# Designing a minibinder against dihydroneopterin triphosphate diphosphatase

How does a small helical protein grip a surface that is partly oily and partly charged? This site on dihydroneopterin triphosphate diphosphatase mixes hydrophobic side chains on strands with acidic residues and backbone groups in neighbouring loops. Covering any polar group costs it its water, so a binder has to offer something in return.

All structures and binding effects here are computed predictions, and none has been measured.

The target's sequence: MSTEPRVGTALIITKNNRVLLMKRKSPHGEGTWSTPGGHLDFGESPEDCAVREAREEVGVQASDVKFRAITNDIFASTGKHYLTIWMETIRFSGEPTINALDEVAAIGWFDWSELPQPLFLPFQNLLAGKCYPLSKEP

The starting binder, 88 residues long: MKTEEEKEEEDIQRQQTFEQISELIEKLEEMVKRKDLSEERKQQFKIVILFLRKELEKLVKRMPPESRKEYEKKLKELDKRIKKAMKQ

Modelled complex:
Amino acid sequence: MSTEPRVGTALIITKNNRVLLMKRKSPHGEGTWSTPGGHLDFGESPEDCAVREAREEVGVQASDVKFRAITNDIFASTGKHYLTIWMETIRFSGEPTINALDEVAAIGWFDWSELPQPLFLPFQNLLAGKCYPLSKEP
Amino acid sequence: MKTEEEKEEEDIQRQQTFEQISELIEKLEEMVKRKDLSEERKQQFKIVILFLRKELEKLVKRMPPESRKEYEKKLKELDKRIKKAMKQ
Repeated sequence: MSTEPRVGTALIITKNNRVLLMKRKSPHGEGTWSTPGGHLDFGESPEDCAVREAREEVGVQASDVKFRAITNDIFASTGKHYLTIWMETIRFSGEPTINALDEVAAIGWFDWSELPQPLFLPFQNLLAGKCYPLSKEP
Repeated sequence: MKTEEEKEEEDIQRQQTFEQISELIEKLEEMVKRKDLSEERKQQFKIVILFLRKELEKLVKRMPPESRKEYEKKLKELDKRIKKAMKQ
């Protein structure tokens, strides 16, 4: 198996100043909370990946997806390394639901001041401003 | 309503963002050159490079005229490097 970095996307969906999060089931980051997201498929654009993963995992059809940042995520405990392309949108249709029972244990809308714990490492990095472009203010 | 100081700070932030994203592109260019990288991973990194290049173009278009002209030159120089990386 190669030790080369992998590429994924994550989609920040916001409604009424809350963010849609899911509790990861397996195998990567099990039990931690993050946005919908996953691996970039062969030939797929980051925008299409973000939309596809949201549909597959939490059953929403996102649109007007825009680039937010990239985190460089090194998982010391597993030896995995990801570049995560963070996308964001406020426009979606459909009611969030657990659509991938083998990947999602729970979902919910959370106030930014009351995020669930623990958070998936890439989401921690994003919130800490450890991303490209760097954030000087929280 | 934005002050002149706020407008200047926003442009400085855009310039810093350009440079940080350009630096990330450089790192990805180095990754694409690795001999231990599979063709699938090379393609994925190339897609990310092109995605980021597109985002830099959007950023430059939002710059005021005095900065925009300088950063359009930087985009042209970056394009030369990206063209080489795409051949890897």

The binder meets the target with two helices and the loop between them. Every change is made in the binder, and each design is compared with the baseline, the leading design up to that point.

## Phe51 to Asp

Would aspartate in place of Phe51 help or hurt the interaction with the target?

Prediction: It hurts badly.

Phe51, on the second helix, lies against the target's Pro46, Glu47, Phe67, Ile85 and Met87. With aspartate, no reliable complex emerges. The likely reason is that a small anion cannot fill this mostly oily pocket and is repelled by Glu47.

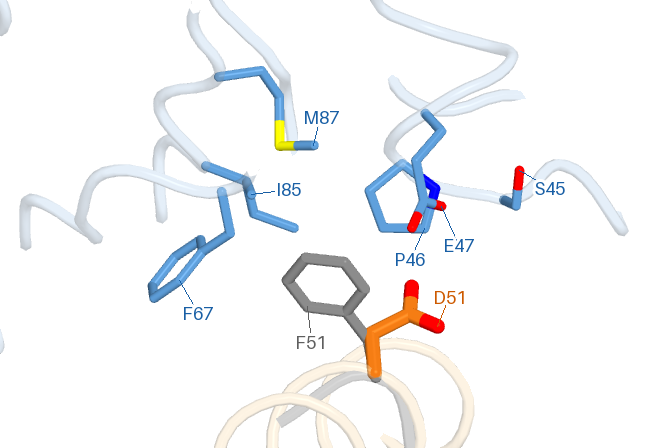
Aspartate in place of Phe51, laid onto the baseline pose near the target's Glu47, Phe67 and Ile85, with the old side chain gray, the new one orange and target residues blue. Throughout, dashed lines are the polar contacts of just the one model drawn; a bond that most other predictions lack is treated as absent in the text.

## Gln20 to Glu, Asp36 to Asn

What do glutamate in place of Gln20 and asparagine in place of Asp36 do to binding?

Prediction: Very little, and the baseline stays.

On the first helix, Glu20 keeps glutamine's packing and backbone hydrogen bond with the target's Leu134. Loop residue 36 only grazes the target either way. The binder's Ser38 loses its hydrogen bonds to the target's Glu4, at no evident cost.

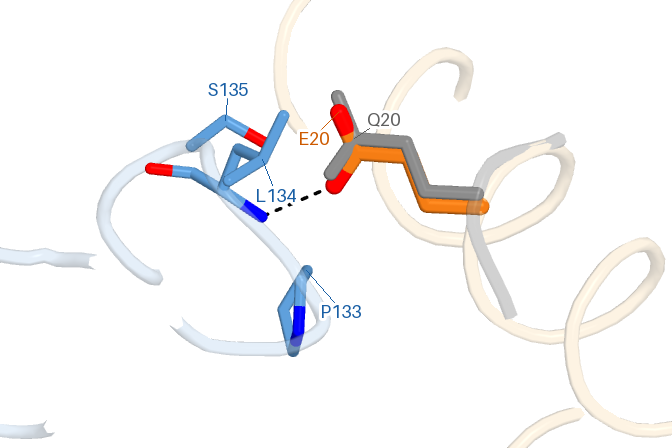
Glutamate in place of Gln20, beside the target's Pro133 and Leu134.

## Gln20 to Met, Ile21 to Tyr

Would you expect methionine in place of Gln20 and tyrosine in place of Ile21 to help the binder engage?

Prediction: No, they should hinder it.

Met20 rests on the target's Pro133 but gives up the hydrogen bond to Leu134, while Tyr21 trades the target's Tyr132 for Phe67. Either loss could be responsible.

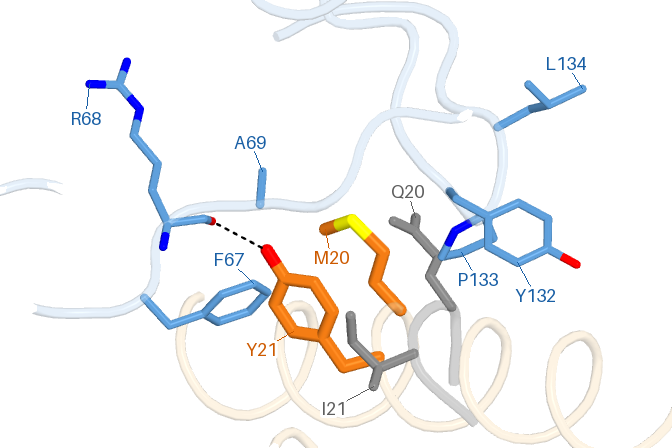
Methionine in place of Gln20 and tyrosine in place of Ile21, near the target's Phe67, Tyr132, Pro133 and Leu134.

## Gln44 to Ile

Would isoleucine in place of Gln44 help or hurt?

Prediction: It helps, and this design becomes the baseline.

On the second helix, Gln44 hydrogen-bonds to the backbone of the target's Leu40. Isoleucine instead packs against the target's Val7, and hydrogen bonds shift around the binder's loop. Hydrophobic contact seems worth more here than a polar bond for which water competes.

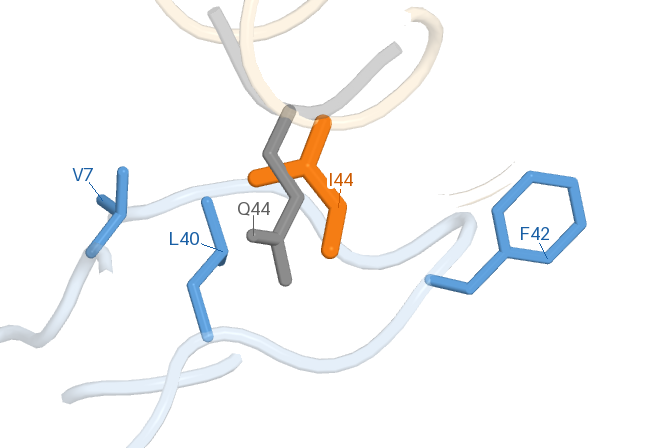
Isoleucine in place of Gln44, with the target's Val7, Leu40 and Phe42.

## Glu40 to Ile, Val48 to Tyr

What consequence do isoleucine in place of Glu40 and tyrosine in place of Val48 have for binding?

Prediction: It becomes much weaker.

In the baseline's second helix, Glu40 leans on the target's Phe42, and Val48 fits against Val7 and Ile85. The new design has no dependable placement. Tyrosine may be too large for valine's space, although the two changes cannot be separated.

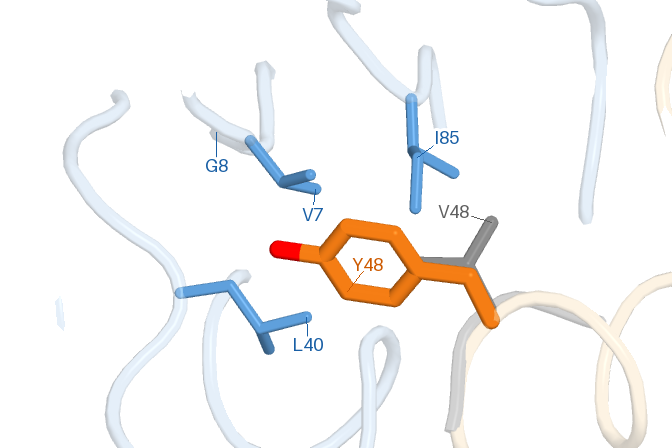
Tyrosine in place of Val48, laid onto the baseline pose near the target's Val7 and Ile85.

## Ile21 to Leu

Should leucine in place of Ile21 help the binder engage the target?

Prediction: Yes, it should, and the change is carried forward.

Isoleucine touches the target's Tyr132, whereas leucine reaches both Tyr132 and Phe67. The two are isomers, but leucine branches farther from the backbone, which apparently lets it span both rings.

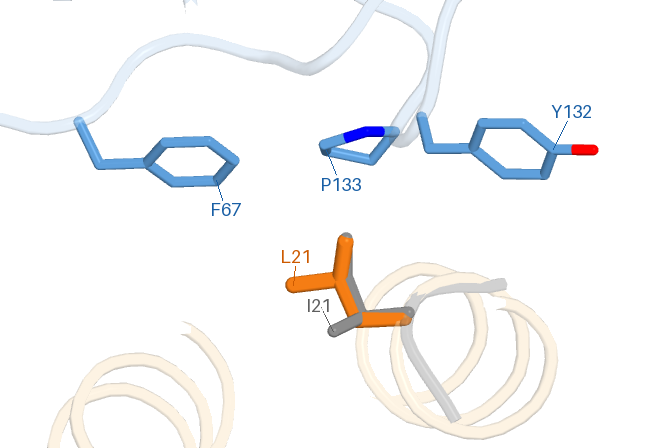
Leucine in place of Ile21, with the target's Phe67, Tyr132 and Pro133.

## Leu24 to Glu, Glu40 to Asp

Would glutamate in place of Leu24 and aspartate in place of Glu40 help or hurt?

Prediction: They hurt considerably.

Leu24, on the first helix, covers the target's Ile70 and Tyr132. Glutamate keeps only Tyr132, and the binder's Leu21 slips off that ring. The shorter Asp40 hardly reaches the target's Phe42. A charge on an oily patch is a plausible culprit, but both changes shed contact.

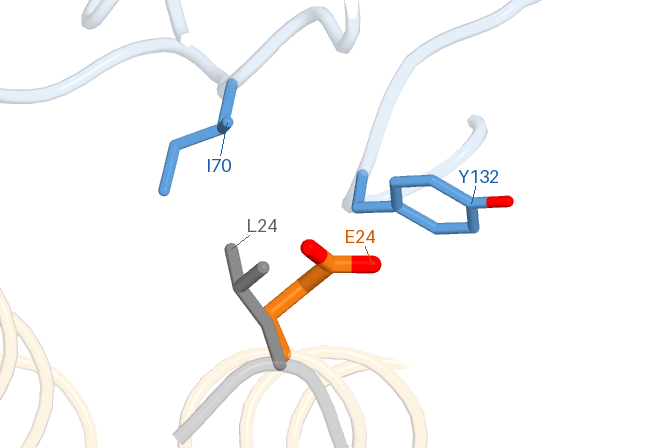
Glutamate in place of Leu24, near the target's Ile70 and Tyr132.

## Leu37 to Glu, Arg41 to Met

How does binding respond to glutamate in place of Leu37 and methionine in place of Arg41?

Prediction: It weakens sharply.

Leu37 in the loop and Arg41 on the second helix both pack against the target's Glu4, with arginine adding a salt bridge. Met41 keeps only the packing, and Glu37 sets one negative charge beside another. Together these probably outweigh any relief from removing arginine's charge near the target's Arg6.

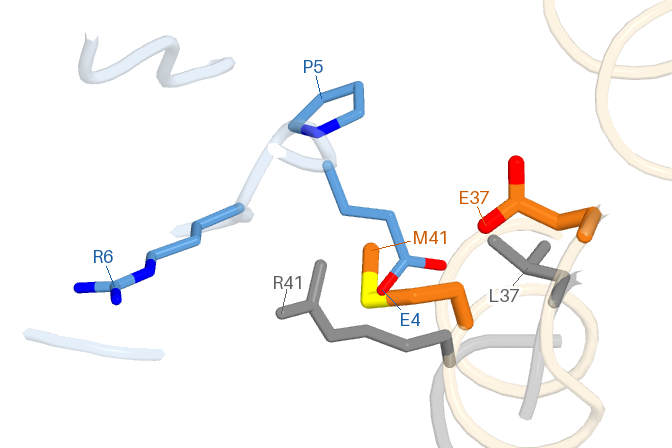
Glutamate in place of Leu37 and methionine in place of Arg41, near the target's Glu4, Pro5 and Arg6.

## Leu21 to Val

Would you expect valine in place of Leu21 to improve engagement?

Prediction: No, it should hinder engagement.

Valine touches the target's Pro133 but loses both Phe67 and Tyr132. One carbon smaller than leucine, it seems too short to reach the rings.

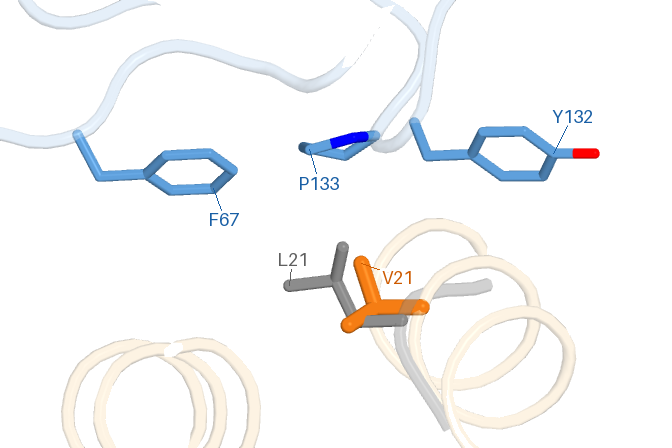
Valine in place of Leu21, with the target's Phe67, Tyr132 and Pro133.

## Lys27 to Glu, Met31 to Leu

Would glutamate in place of Lys27 and leucine in place of Met31 help or hurt?

Prediction: They help, and both join the baseline.

Both sit on the first helix. Residue 27 only brushes the target's Tyr132 before and after, while residue 31 moves from the target's Glu4 to Pro5, a more natural hydrophobic partner. That may explain the gain, which comes despite a lost salt bridge from the binder's Arg34 to Glu4, but the charge reversal could also contribute.

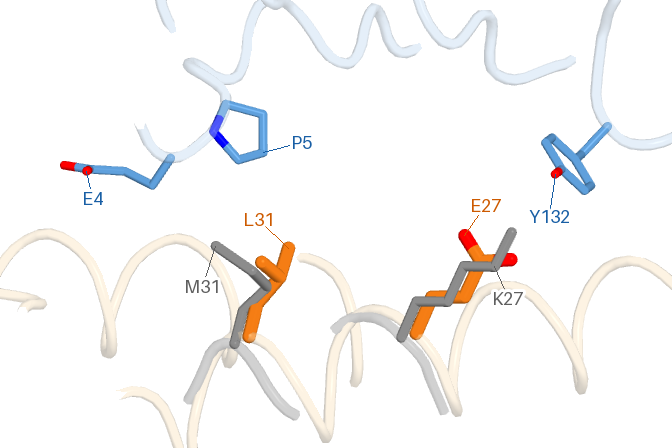
Glutamate in place of Lys27 and leucine in place of Met31, with the target's Glu4, Pro5 and Tyr132.

## Leu52 to Phe

What consequence does phenylalanine in place of Leu52 have for binding?

Prediction: Binding becomes far weaker.

Leu52, on the second helix, touches the target's Ile70. Phenylalanine adds Phe67, but the binder's Leu21 loses that same ring and Gln20 stops packing on the target's Leu134. The extra bulk seems to displace the first helix's contacts.

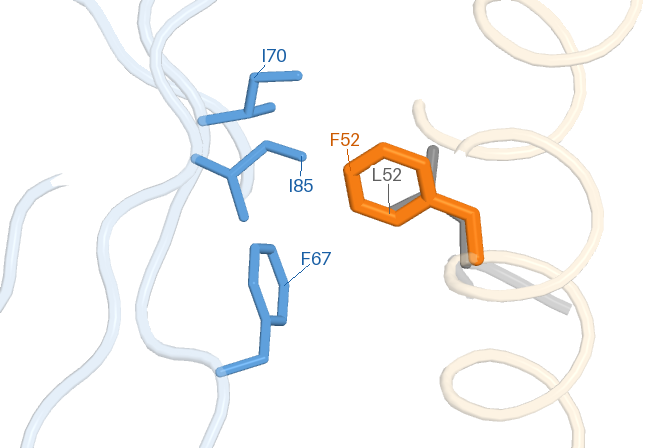
Phenylalanine in place of Leu52, near the target's Phe67, Ile70 and Ile85.

## Leu21 to Met, Leu52 to Asn

Should methionine in place of Leu21 and asparagine in place of Leu52 help the binder engage?

Prediction: No, they should hinder it severely.

These leucines together cover the target's Phe67, Ile70 and Tyr132, and without them the modelled complex is uncertain. Polar asparagine is probably a poor partner for Ile70, though flexible methionine may share the blame.

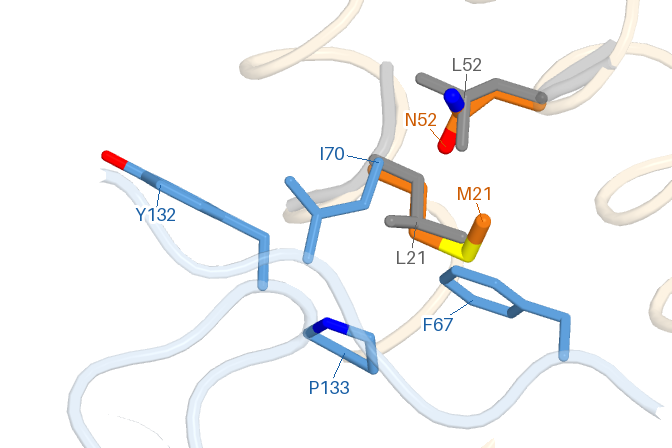
Methionine in place of Leu21 and asparagine in place of Leu52, with the target's Phe67, Ile70 and Tyr132.

## Gln20 to Ile, Val48 to Tyr

Would isoleucine in place of Gln20 and tyrosine in place of Val48 help or hurt?

Prediction: They hurt greatly.

Again no trustworthy arrangement appears. Isoleucine cannot supply glutamine's hydrogen bond to the target's Leu134. Both designs containing Tyr48 fare this way, which suggests crowding at the target's Val7 and Ile85, although neither tests it alone.

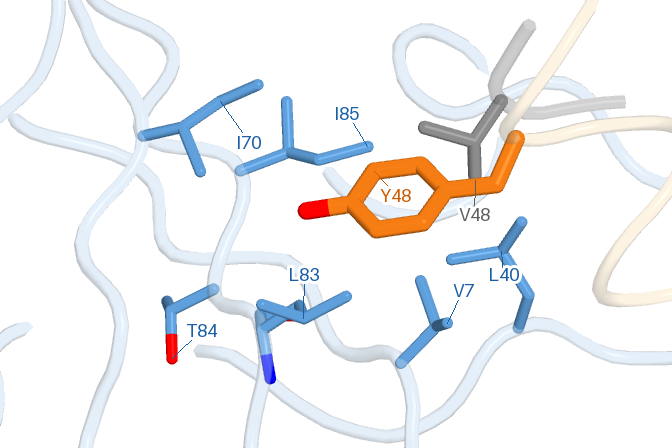
Tyrosine in place of Val48, among the target's Val7, Leu83 and Ile85.

## Leu28 to Phe, Leu31 to Val

What happens to binding with phenylalanine in place of Leu28 and valine in place of Leu31?

Prediction: It becomes much weaker.

On the first helix, Phe28 packs on the target's Leu83, which leucine scarcely reaches. Val31, however, loses the target's Pro5 and finds no lasting partner. That gap, or strain from the new ring, could account for the drop.

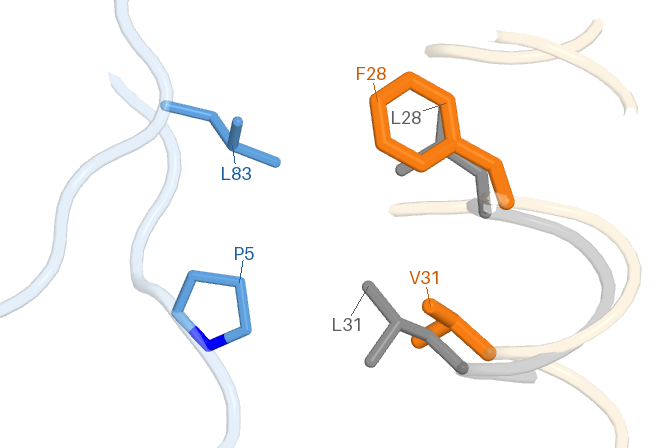
Phenylalanine in place of Leu28 and valine in place of Leu31, near the target's Pro5 and Leu83.

## Thr17 to Ala, Phe45 to Tyr

Would you expect alanine in place of Thr17 and tyrosine in place of Phe45 to aid engagement?

Prediction: Yes, they should, and this design becomes the baseline.

Ala17, on the first helix, keeps threonine's contact with the target's Pro133, which the binder's Leu21 now also reaches. Tyr45, on the second, preserves the ring's packing on the target's Pro5 and Val7 and adds a hydrogen bond to Pro5's backbone. The hydroxyl is an appealing explanation, but helix-friendly alanine may also matter.

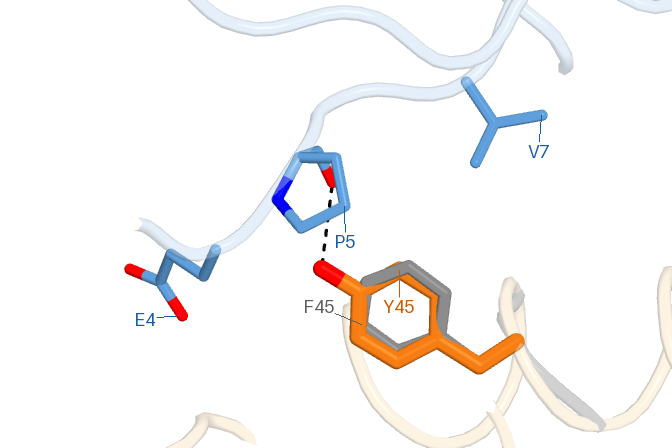
Tyrosine in place of Phe45, with the target's Glu4, Pro5 and Val7.

## Glu40 to Asp, Glu55 to Ala

Would aspartate in place of Glu40 and alanine in place of Glu55 help or hurt?

Prediction: They hurt a great deal.

These second-helix positions still touch the target's Phe42 and Phe67, respectively, and alanine even removes a like charge near the target's Glu47. The contacts do not explain the result. Aspartate is a poor helix former and appears in an earlier much weaker design, but is never tested alone.

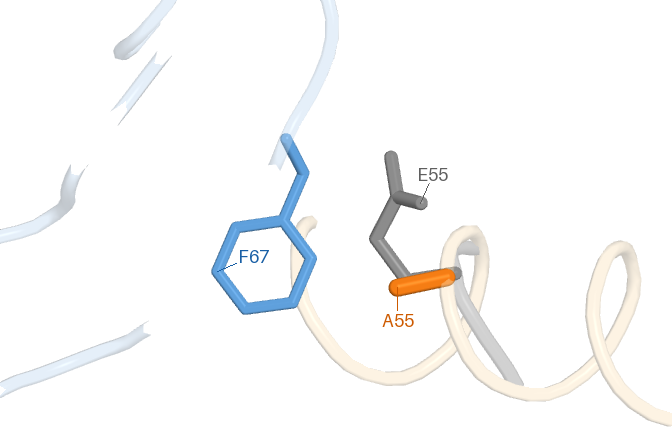
Alanine in place of Glu55, beside the target's Phe67.

## Leu52 to Trp

What consequence does tryptophan in place of Leu52 have for binding?

Prediction: Binding weakens greatly.

Tryptophan still touches the target's Ile70, but the binder's Leu21 loses Tyr132 and its Ile44 loses Leu40. As with phenylalanine, a large ring here seems to unsettle the packing elsewhere.

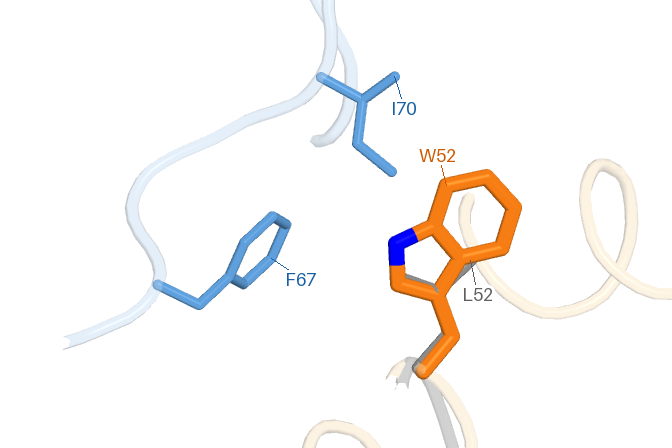
Tryptophan in place of Leu52, near the target's Phe67 and Ile70.

## What the target wants

The best design overall carries Ala17, Leu21, Glu27, Leu31, Ile44 and Tyr45. It is predicted to bind far better than the starting binder, with a confidently modelled interface.

Its sequence: MKTEEEKEEEDIQRQQAFEQLSELIEELEELVKRKDLSEERKQIYKIVILFLRKELEKLVKRMPPESRKEYEKKLKELDKRIKKAMKQ

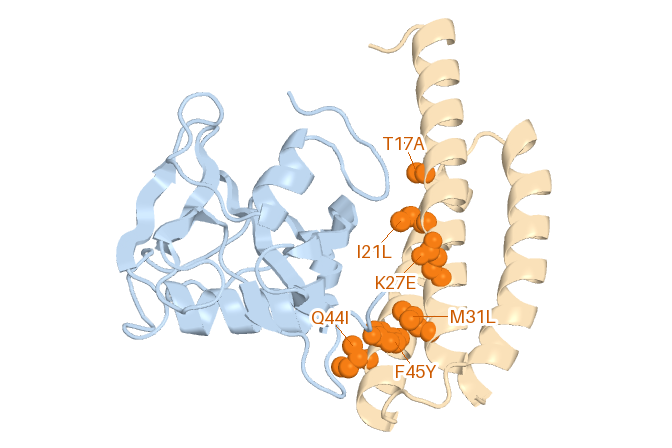
The final complex, with the target pale blue, the binder pale orange and side chains that differ from the start as orange spheres.

The predictions favor a hydrophobic core of closely matched sizes. The binder's Phe51 fills the pocket by the target's Phe67, Ile85 and Met87, while Ile44 and a compact Val48 cover Val7. Leucines at binder positions 21, 24 and 52 share the target's Phe67, Ile70 and Tyr132, and another at 31 meets Pro5.

Around that core, the favored designs keep polar groups with definite partners: Gln20 with the backbone of the target's Leu134, Tyr45 with the backbone of Pro5, and Arg41 with Glu4. They also retain Glu40 and Glu55, for less clear reasons.

The predictions argue against aspartate at binder position 51, aromatic rings at 52 and valine at 21. With less certainty, because the changes come in pairs, they also discourage tyrosine at 48, valine at 31, aspartate at 40, polar side chains at 24 or 52, and negative charge facing the target's Glu4.